Designing a nanobody against a plant phosducin domain-containing protein

The target is a phosducin domain-containing protein from land plants (Embryophyta), and the sequence used here may be just one domain of it.

Target sequence: MREATRVVRFGSVVPISGSDFVREVSQAPADVWVVVLLYKDGIQECGILLGCLEELARRYPATKFVKIISTDCIPNYPDRNLPTVLVYNNSAVKATYLGLHQFGLRKCTPEAVALALCQSDPVLT

Starting nanobody sequence: QVQLQESGGGLVQPGGSLRLSCAASGTLVSGRVLGWYRQAPGKERELVASILTARAINYAESVEGRFTISRDNVKNTLYLQMNSLKPEDTAMYYCRDILLDSWGQGTQVTVSS

Structure prediction before any mutation:
Amino acid sequence: MREATRVVRFGSVVPISGSDFVREVSQAPADVWVVVLLYKDGIQECGILLGCLEELARRYPATKFVKIISTDCIPNYPDRNLPTVLVYNNSAVKATYLGLHQFGLRKCTPEAVALALCQSDPVLT
Amino acid sequence: QVQLQESGGGLVQPGGSLRLSCAASGTLVSGRVLGWYRQAPGKERELVASILTARAINYAESVEGRFTISRDNVKNTLYLQMNSLKPEDTAMYYCRDILLDSWGQGTQVTVSS
């Protein structure tokens, strides 16, 4: 148990709107990593990645996971780039992943996603 | 703490070209969702172009084919190349970090014969 630090637990991938983005992502505390999924309903690869991110959110409740309909985040964002993952910390984008293939050579699994997200930064710890 | 400074605006004849620059400080332009907006007299600000990566660029319909957004990660600068300018392109142009909702002060573009 962390005696001197209070860590706000999360635990799921929270849907947000464009009007929530600054509050929920950009202004997250400096010790919180935020994983942002840009998606659209009806795109199969978005559903696959979301399933992996839901499992990771449950396993790593100190990391904030959110999802946002892509065009609510970035006007006119093209569907061909979906799913897109942005990794935020300290009000800055630390990594950007375009497309499901960024998370696995053969199969997108929670483990493959975790490996990709943690390549350079302690996103899930 | 992100600071954006536009330059390159001015008066130009129809059919002319201008290149706007947006110098960033307090952050790198790499990996950011950046955009150019404009506001004509009596109108609301509108998105002109946005860029996430070289493969994730979007334009307003009214400027597609004439304007090109780009960034130079070495110079830490966002650009808007504006060709075939029309009087209806007259506006104050703003650089924006879209996801932080940070704006520059603007640079005036006036297209007049």

Numbering runs sequentially along each chain, not by an antibody scheme. The site on the target spans helical residues such as F21, V22 and S26, a loop from I74 to P78, and strand residues including L86, Y88, V93, T96 and L98. Every structure and every effect on binding described here comes from computation, not experiment.

The starting binder is the first lead. Its V33 (CDR1) rests on target I74, and framework L47 on P75. In CDR2, L52 meets target Y77 and T96, and N58 meets N76. In CDR3, L100 touches target S91, while L99 lies against F21 and Y88 and hydrogen-bonds through its backbone to S26.

The first variant carries S to H at position 50 and N to Q at position 58, both in CDR2. Its complex with the target is predicted to be looser than the lead's. Binder S50 only grazes target I74, and N58 lies against N76. The larger side chains may crowd this loop, but the variant has no reliable modelled pose to show it.

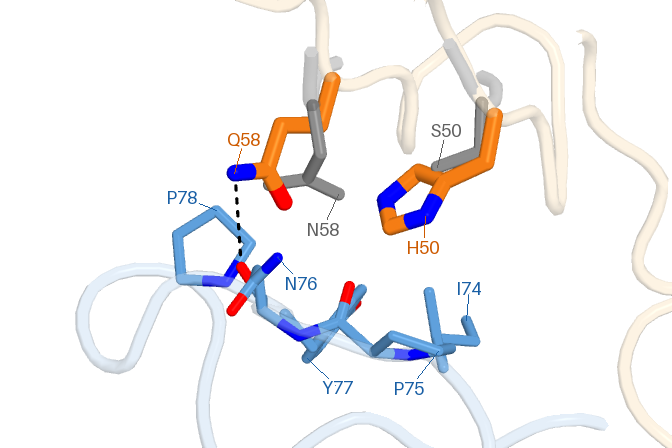
Binder S to H at position 50 and N to Q at position 58 near target I74 to P78, with old side chains gray, new ones orange and target residues blue. Throughout, dashed lines are the polar contacts of just the one model drawn; a bond that most other predictions lack is treated as absent in the text.

Here is what R to Q at position 55 (CDR2) and L to H at position 100 do to the binder: they raise its predicted affinity. R55 has no lasting contact, whereas the neutral Q55 reaches target L98. Residue 100 moves from target S91 to V22. The binder also resettles, adding a hydrogen bond from its G31 backbone to target Y88 and contacts from T53 to V93 and L99 to G18. Neither replacement can be credited alone, and both enter the current lead.

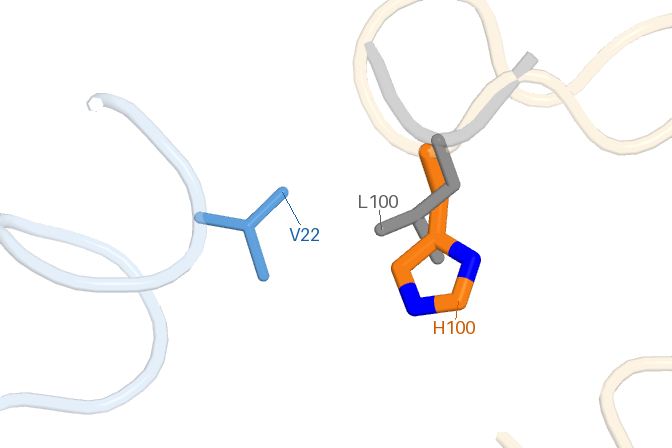
L to H at position 100 beside target V22, with the old binder laid onto the new pose.

Q to R at position 55 with L to F at position 99 is predicted to be about binding-neutral. Binder L99 touches target G18 and F21, while the broader F99 ring meets F21, C73, I74, L86 and Y88. However, R55 gives up target L98, and the shifted binder trades several other contacts. Gains and losses may cancel, and the lead stays.

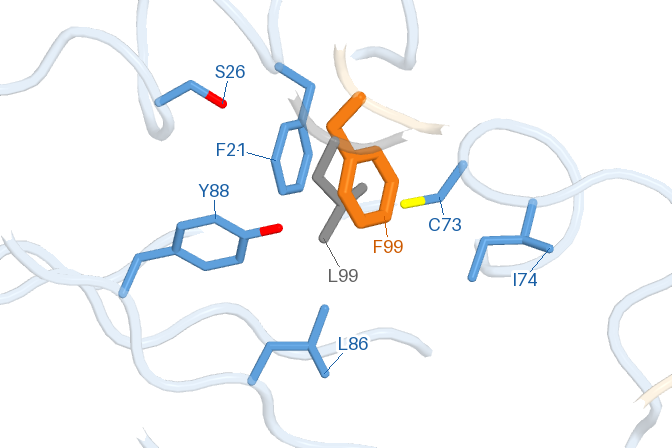
L to F at position 99 among target F21, C73, I74, L86 and Y88, with the old binder overlaid.

Following G to V at position 31 (CDR1) and L to I at position 52, the binder is predicted to bind far more weakly. In the current lead, the G31 backbone bonds to target Y88, and L52 nestles against I74 and L86. Both new side chains branch next to the backbone, which may hinder that fit, but no dependable pose emerges.

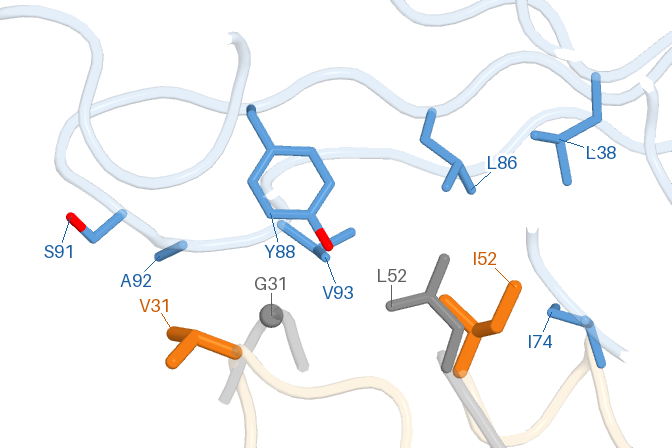
G to V at position 31 and L to I at position 52 near target I74, L86, Y88 and V93.

With G to I at position 31 and A to Y at position 56 (CDR2), the complex is expected to be much looser. Bulky groups replace the small binder residues beside target Y88 and Y77. Either could obstruct docking, and the variant cannot be placed with confidence.

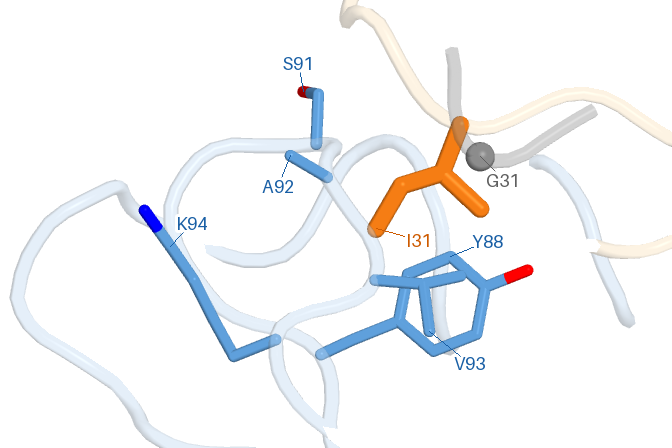
G to I at position 31, laid onto the earlier pose near target Y88 and S91 to K94.

Replacing G with T at position 31 and S with P at position 50 lowers predicted affinity. Binder T31 touches target A92 in place of the bond to Y88, and P50 loses serine's light contact with I74 and P75. As the binder shifts, A56 gains target L98, but V33 leaves I74, L52 leaves L86 and T53 leaves V93. This thinner hydrophobic packing may explain the decline.

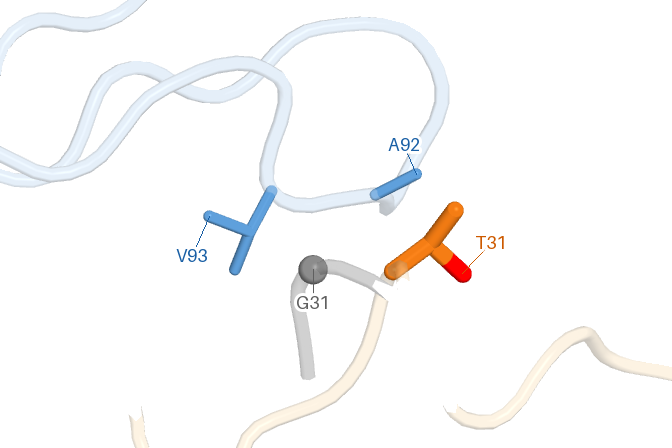
G to T at position 31 beside target A92 and V93, with the old binder overlaid.

L to I at position 52, made alone, is a predicted loss for binding. Isoleucine keeps target I74 and L86 and adds Y77. Yet the binder moves, so that its L47 leaves target P75 and its N58 loses both the hydrogen bond to the P75 backbone and the contact with N76. A change of branching appears enough to unseat other parts of the interface.

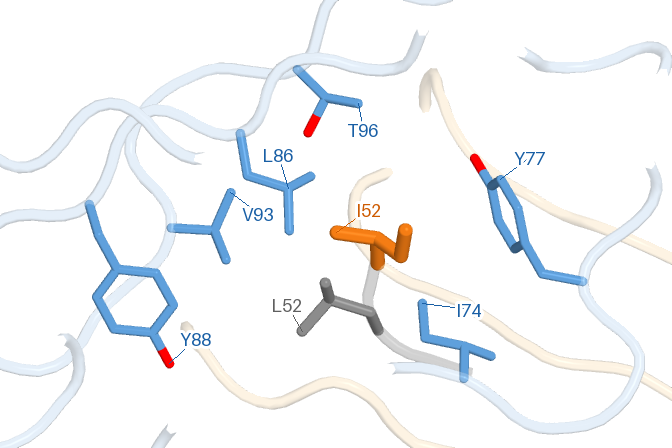
L to I at position 52 among target I74, Y77 and L86.

Following A to D at position 56 and H to R at position 100, binding is predicted to be much weaker. In the current lead, these residues lie against target Y77 and V22, respectively. No trustworthy pose is found, but pressing a carboxylate against an aromatic ring could be costly, since it must shed water.

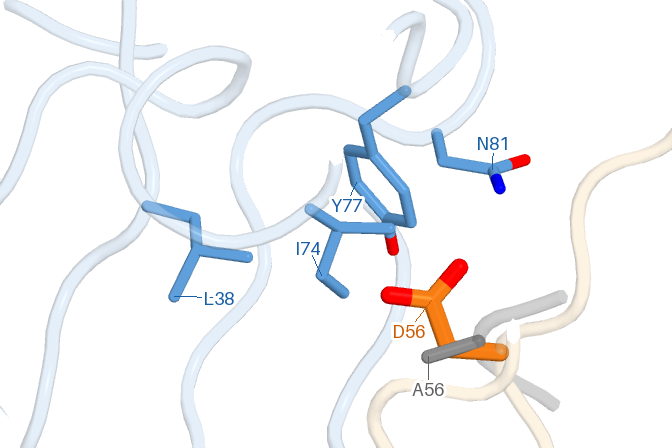
A to D at position 56, laid onto the earlier pose near target I74, Y77 and N81.

With A to V at position 56 and H to R at position 100, the complex is predicted to be much tighter. Binder V56 still meets target Y77, and R100 still meets V22, so the contacts alone do not explain the gain. Only position 56 differs from the preceding variant, which points to aspartate as the problem there. Both replacements join the lead.

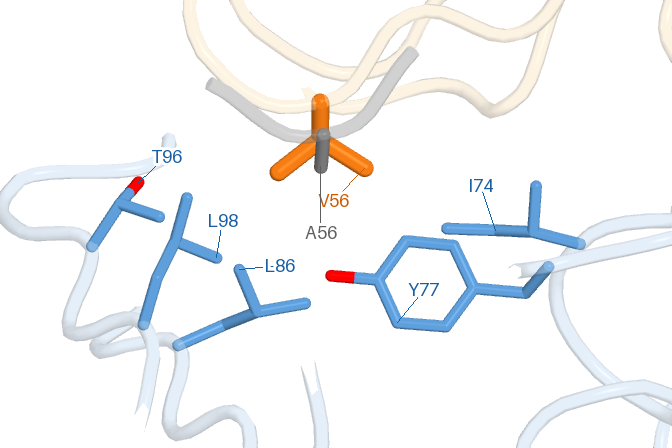
A to V at position 56 near target Y77, T96 and L98.

Here is what L to I at position 52 does in this new background: it sharply lowers predicted affinity. Isoleucine touches the same target residues, I74 and L86, and binder V33 even gains C73. The contacts do not account for the loss, though leucine's shape may simply fit better.

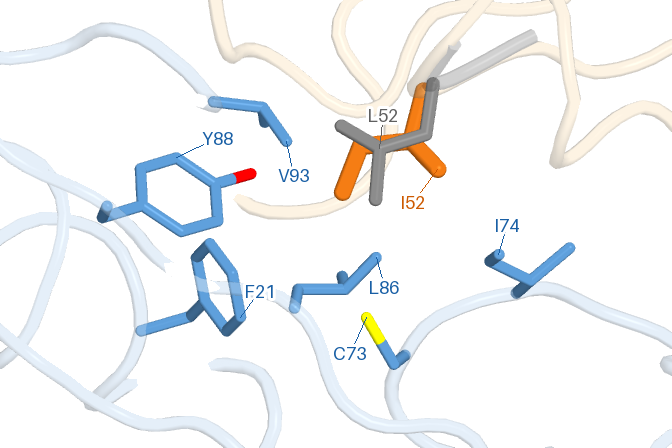
L to I at position 52 near target C73, I74 and L86.

R to A at position 32 (CDR1) with V to A at position 56 is a predicted gain for binding. Binder R32 only brushes target V22, S26 and Q27, and A32 makes no lasting contact. A56 keeps target Y77. Elsewhere, binder L28 reaches target S91, T53 reaches T96, and S30 forms a backbone-to-backbone hydrogen bond with V93. Trimming the arginine may let CDR1 settle against the strand, although its effect is not isolated. This becomes the current lead.

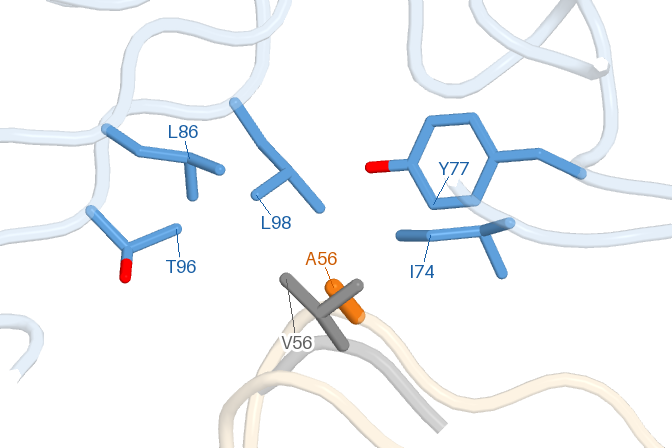
V to A at position 56 near target Y77, T96 and L98.

Following G to L at position 31 and I to N at position 98 (CDR3), the binder is expected to bind far more weakly. The lead's G31 bonds to target Y88, and its I98 covers P75. Polar asparagine is probably a poor partner for the proline ring, but with no reliable pose, either replacement could be responsible.

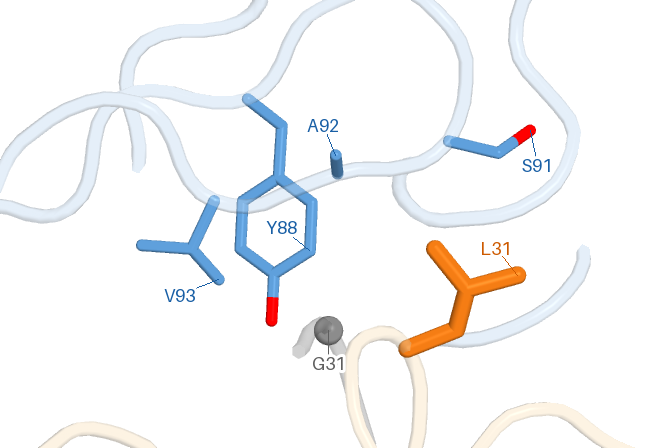
G to L at position 31 near target Y88 and S91 to V93.

With S to Y at position 50 and A to Y at position 56, the modelled complex is much looser. Binder S50 skims target I74 and P75, and A56 sits against Y77. The docking becomes uncertain, plausibly because two large rings cannot fit along this loop.

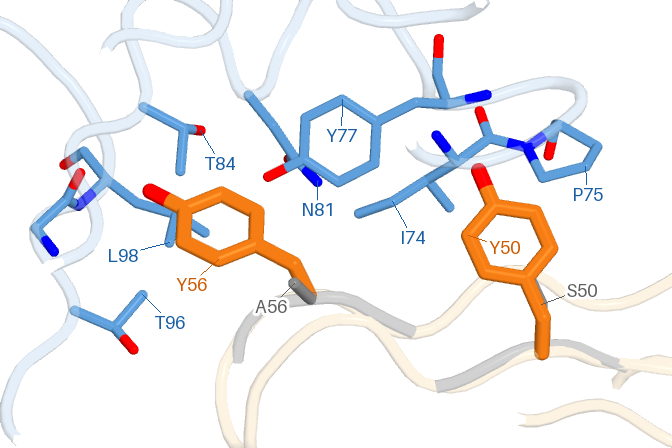
S to Y at position 50 and A to Y at position 56, laid onto the earlier pose near target I74, P75 and Y77.

Changing T to N at position 53 (CDR2) lowers predicted affinity. Both residues hydrogen-bond to target T96, but only threonine, with its methyl group, also packs against V93 and T96. The binder's L28, S30 and A56 lose their contacts too. The hydrogen bond alone seems insufficient.

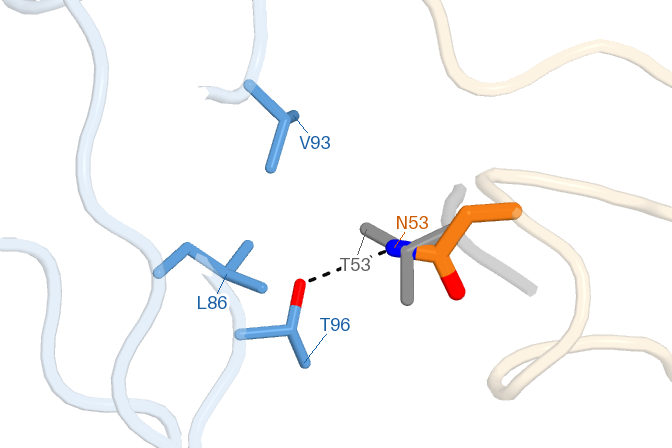
T to N at position 53 near target L86, V93 and T96.

G to R at position 31 with N to H at position 58 is a large predicted loss for binding. In a shifted pose, binder R31 trades the bond to target Y88 for contact with A92 and a backbone bond with V93, but brings its positive charge near K94. H58 still touches target N76, yet lacks asparagine's hydrogen bonds to the P75 and N76 backbone. Either the repulsion or the missing bonds could matter.

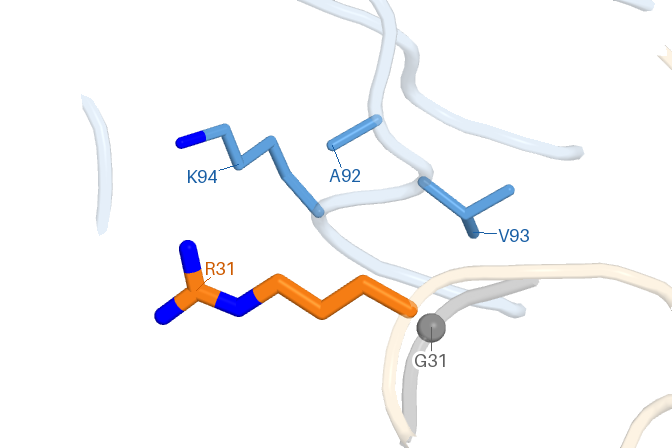
G to R at position 31 near target A92, V93 and K94, with the old binder overlaid.

Following S to Y at position 30 (CDR1) and L to P at position 52, binding is predicted to be much weaker. In the lead, the S30 backbone pairs with target V93, and L52 covers I74 and L86. No convincing pose remains. Proline's short ring and rigid backbone may be to blame, though tyrosine could contribute.

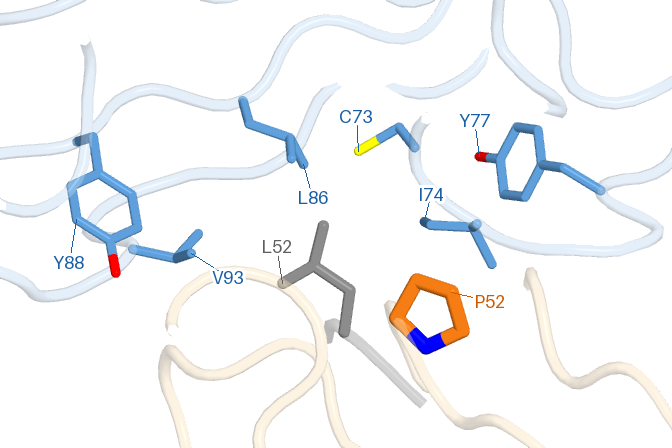
L to P at position 52 near target I74, Y77 and L86.

With L to K at position 52 alone, the complex is expected to be far looser. The variant has no dependable pose. Lysine would put a charge where leucine meets the nonpolar target residues I74 and L86, a likely reason for the loss.

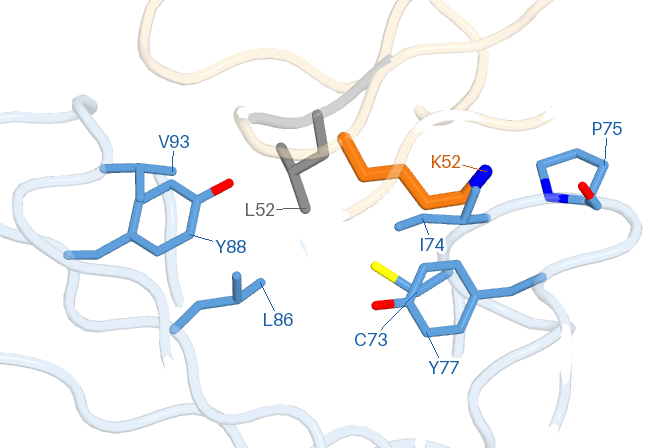
L to K at position 52, laid onto the earlier pose near target I74, Y77 and L86.

Here is what G to R at position 31 does by itself: it raises predicted affinity. Binder R31 lies against target A92 and takes over from S30 the backbone bond with V93, this time without a close approach to K94. As the pose shifts, binder L52 exchanges target I74 for Y77 and T96, A56 gains L98, and L28 leaves S91. This variant becomes the lead. It differs from the earlier R31 variant only in keeping N58, which implicates histidine in that loss.

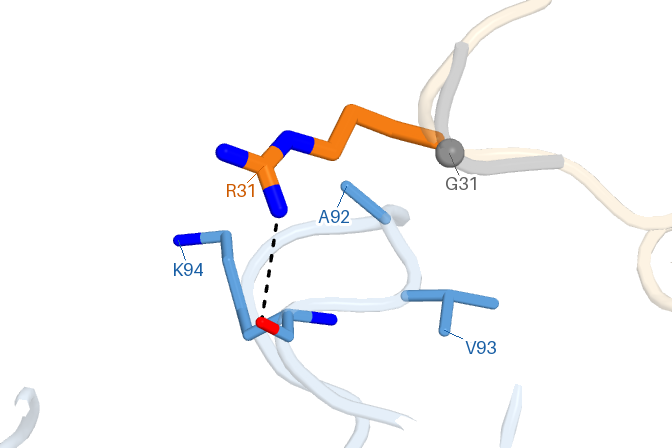
G to R at position 31 beside target A92, V93 and K94, with the old binder overlaid.

This lead is the best design overall, with a confidently modelled interface and far stronger predicted binding than the start. It carries G to R at position 31, R to A at position 32, R to Q at position 55 and L to R at position 100.

Final sequence: QVQLQESGGGLVQPGGSLRLSCAASGTLVSRAVLGWYRQAPGKERELVASILTAQAINYAESVEGRFTISRDNVKNTLYLQMNSLKPEDTAMYYCRDILRDSWGQGTQVTVSS

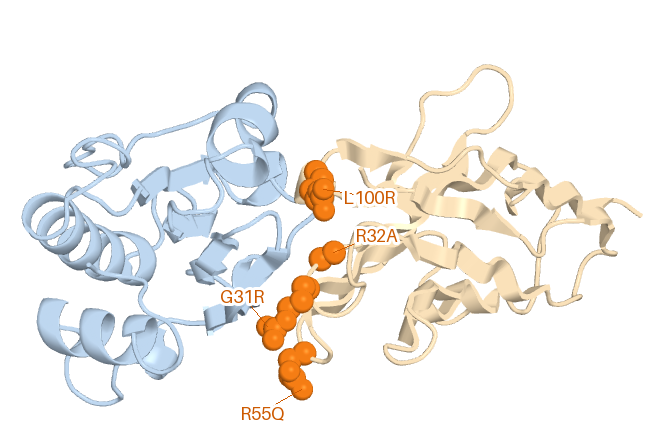
The final complex, with the target pale blue, the binder pale orange and side chains that differ from the start as orange spheres.

The predictions favor a binder that covers this target's nonpolar surface and hydrogen-bonds to its exposed backbone. Leucine at binder position 52 suits target Y77, L86 and T96, supported by V33 on I74, L47 on P75 and L99 on F21 and Y88. Asparagine at 58 bonds to the backbone of the N76 loop, threonine at 53 packs against T96, and arginine at 31 lies along A92 while pairing its backbone with V93. Position 56 does well with alanine or valine, and position 50 with its original serine. The residues at 32, 55 and 100 come from paired changes and make no steady contact in the final model, so their individual value is uncertain.

The predictions argue against isoleucine or lysine at binder position 52, asparagine at 53, aspartate at 56 and histidine at 58. Bulky rings at 50 or 56, proline at 50 or 52, and valine, isoleucine, leucine or threonine at 31 also appear only in poorer variants, though always alongside a second replacement.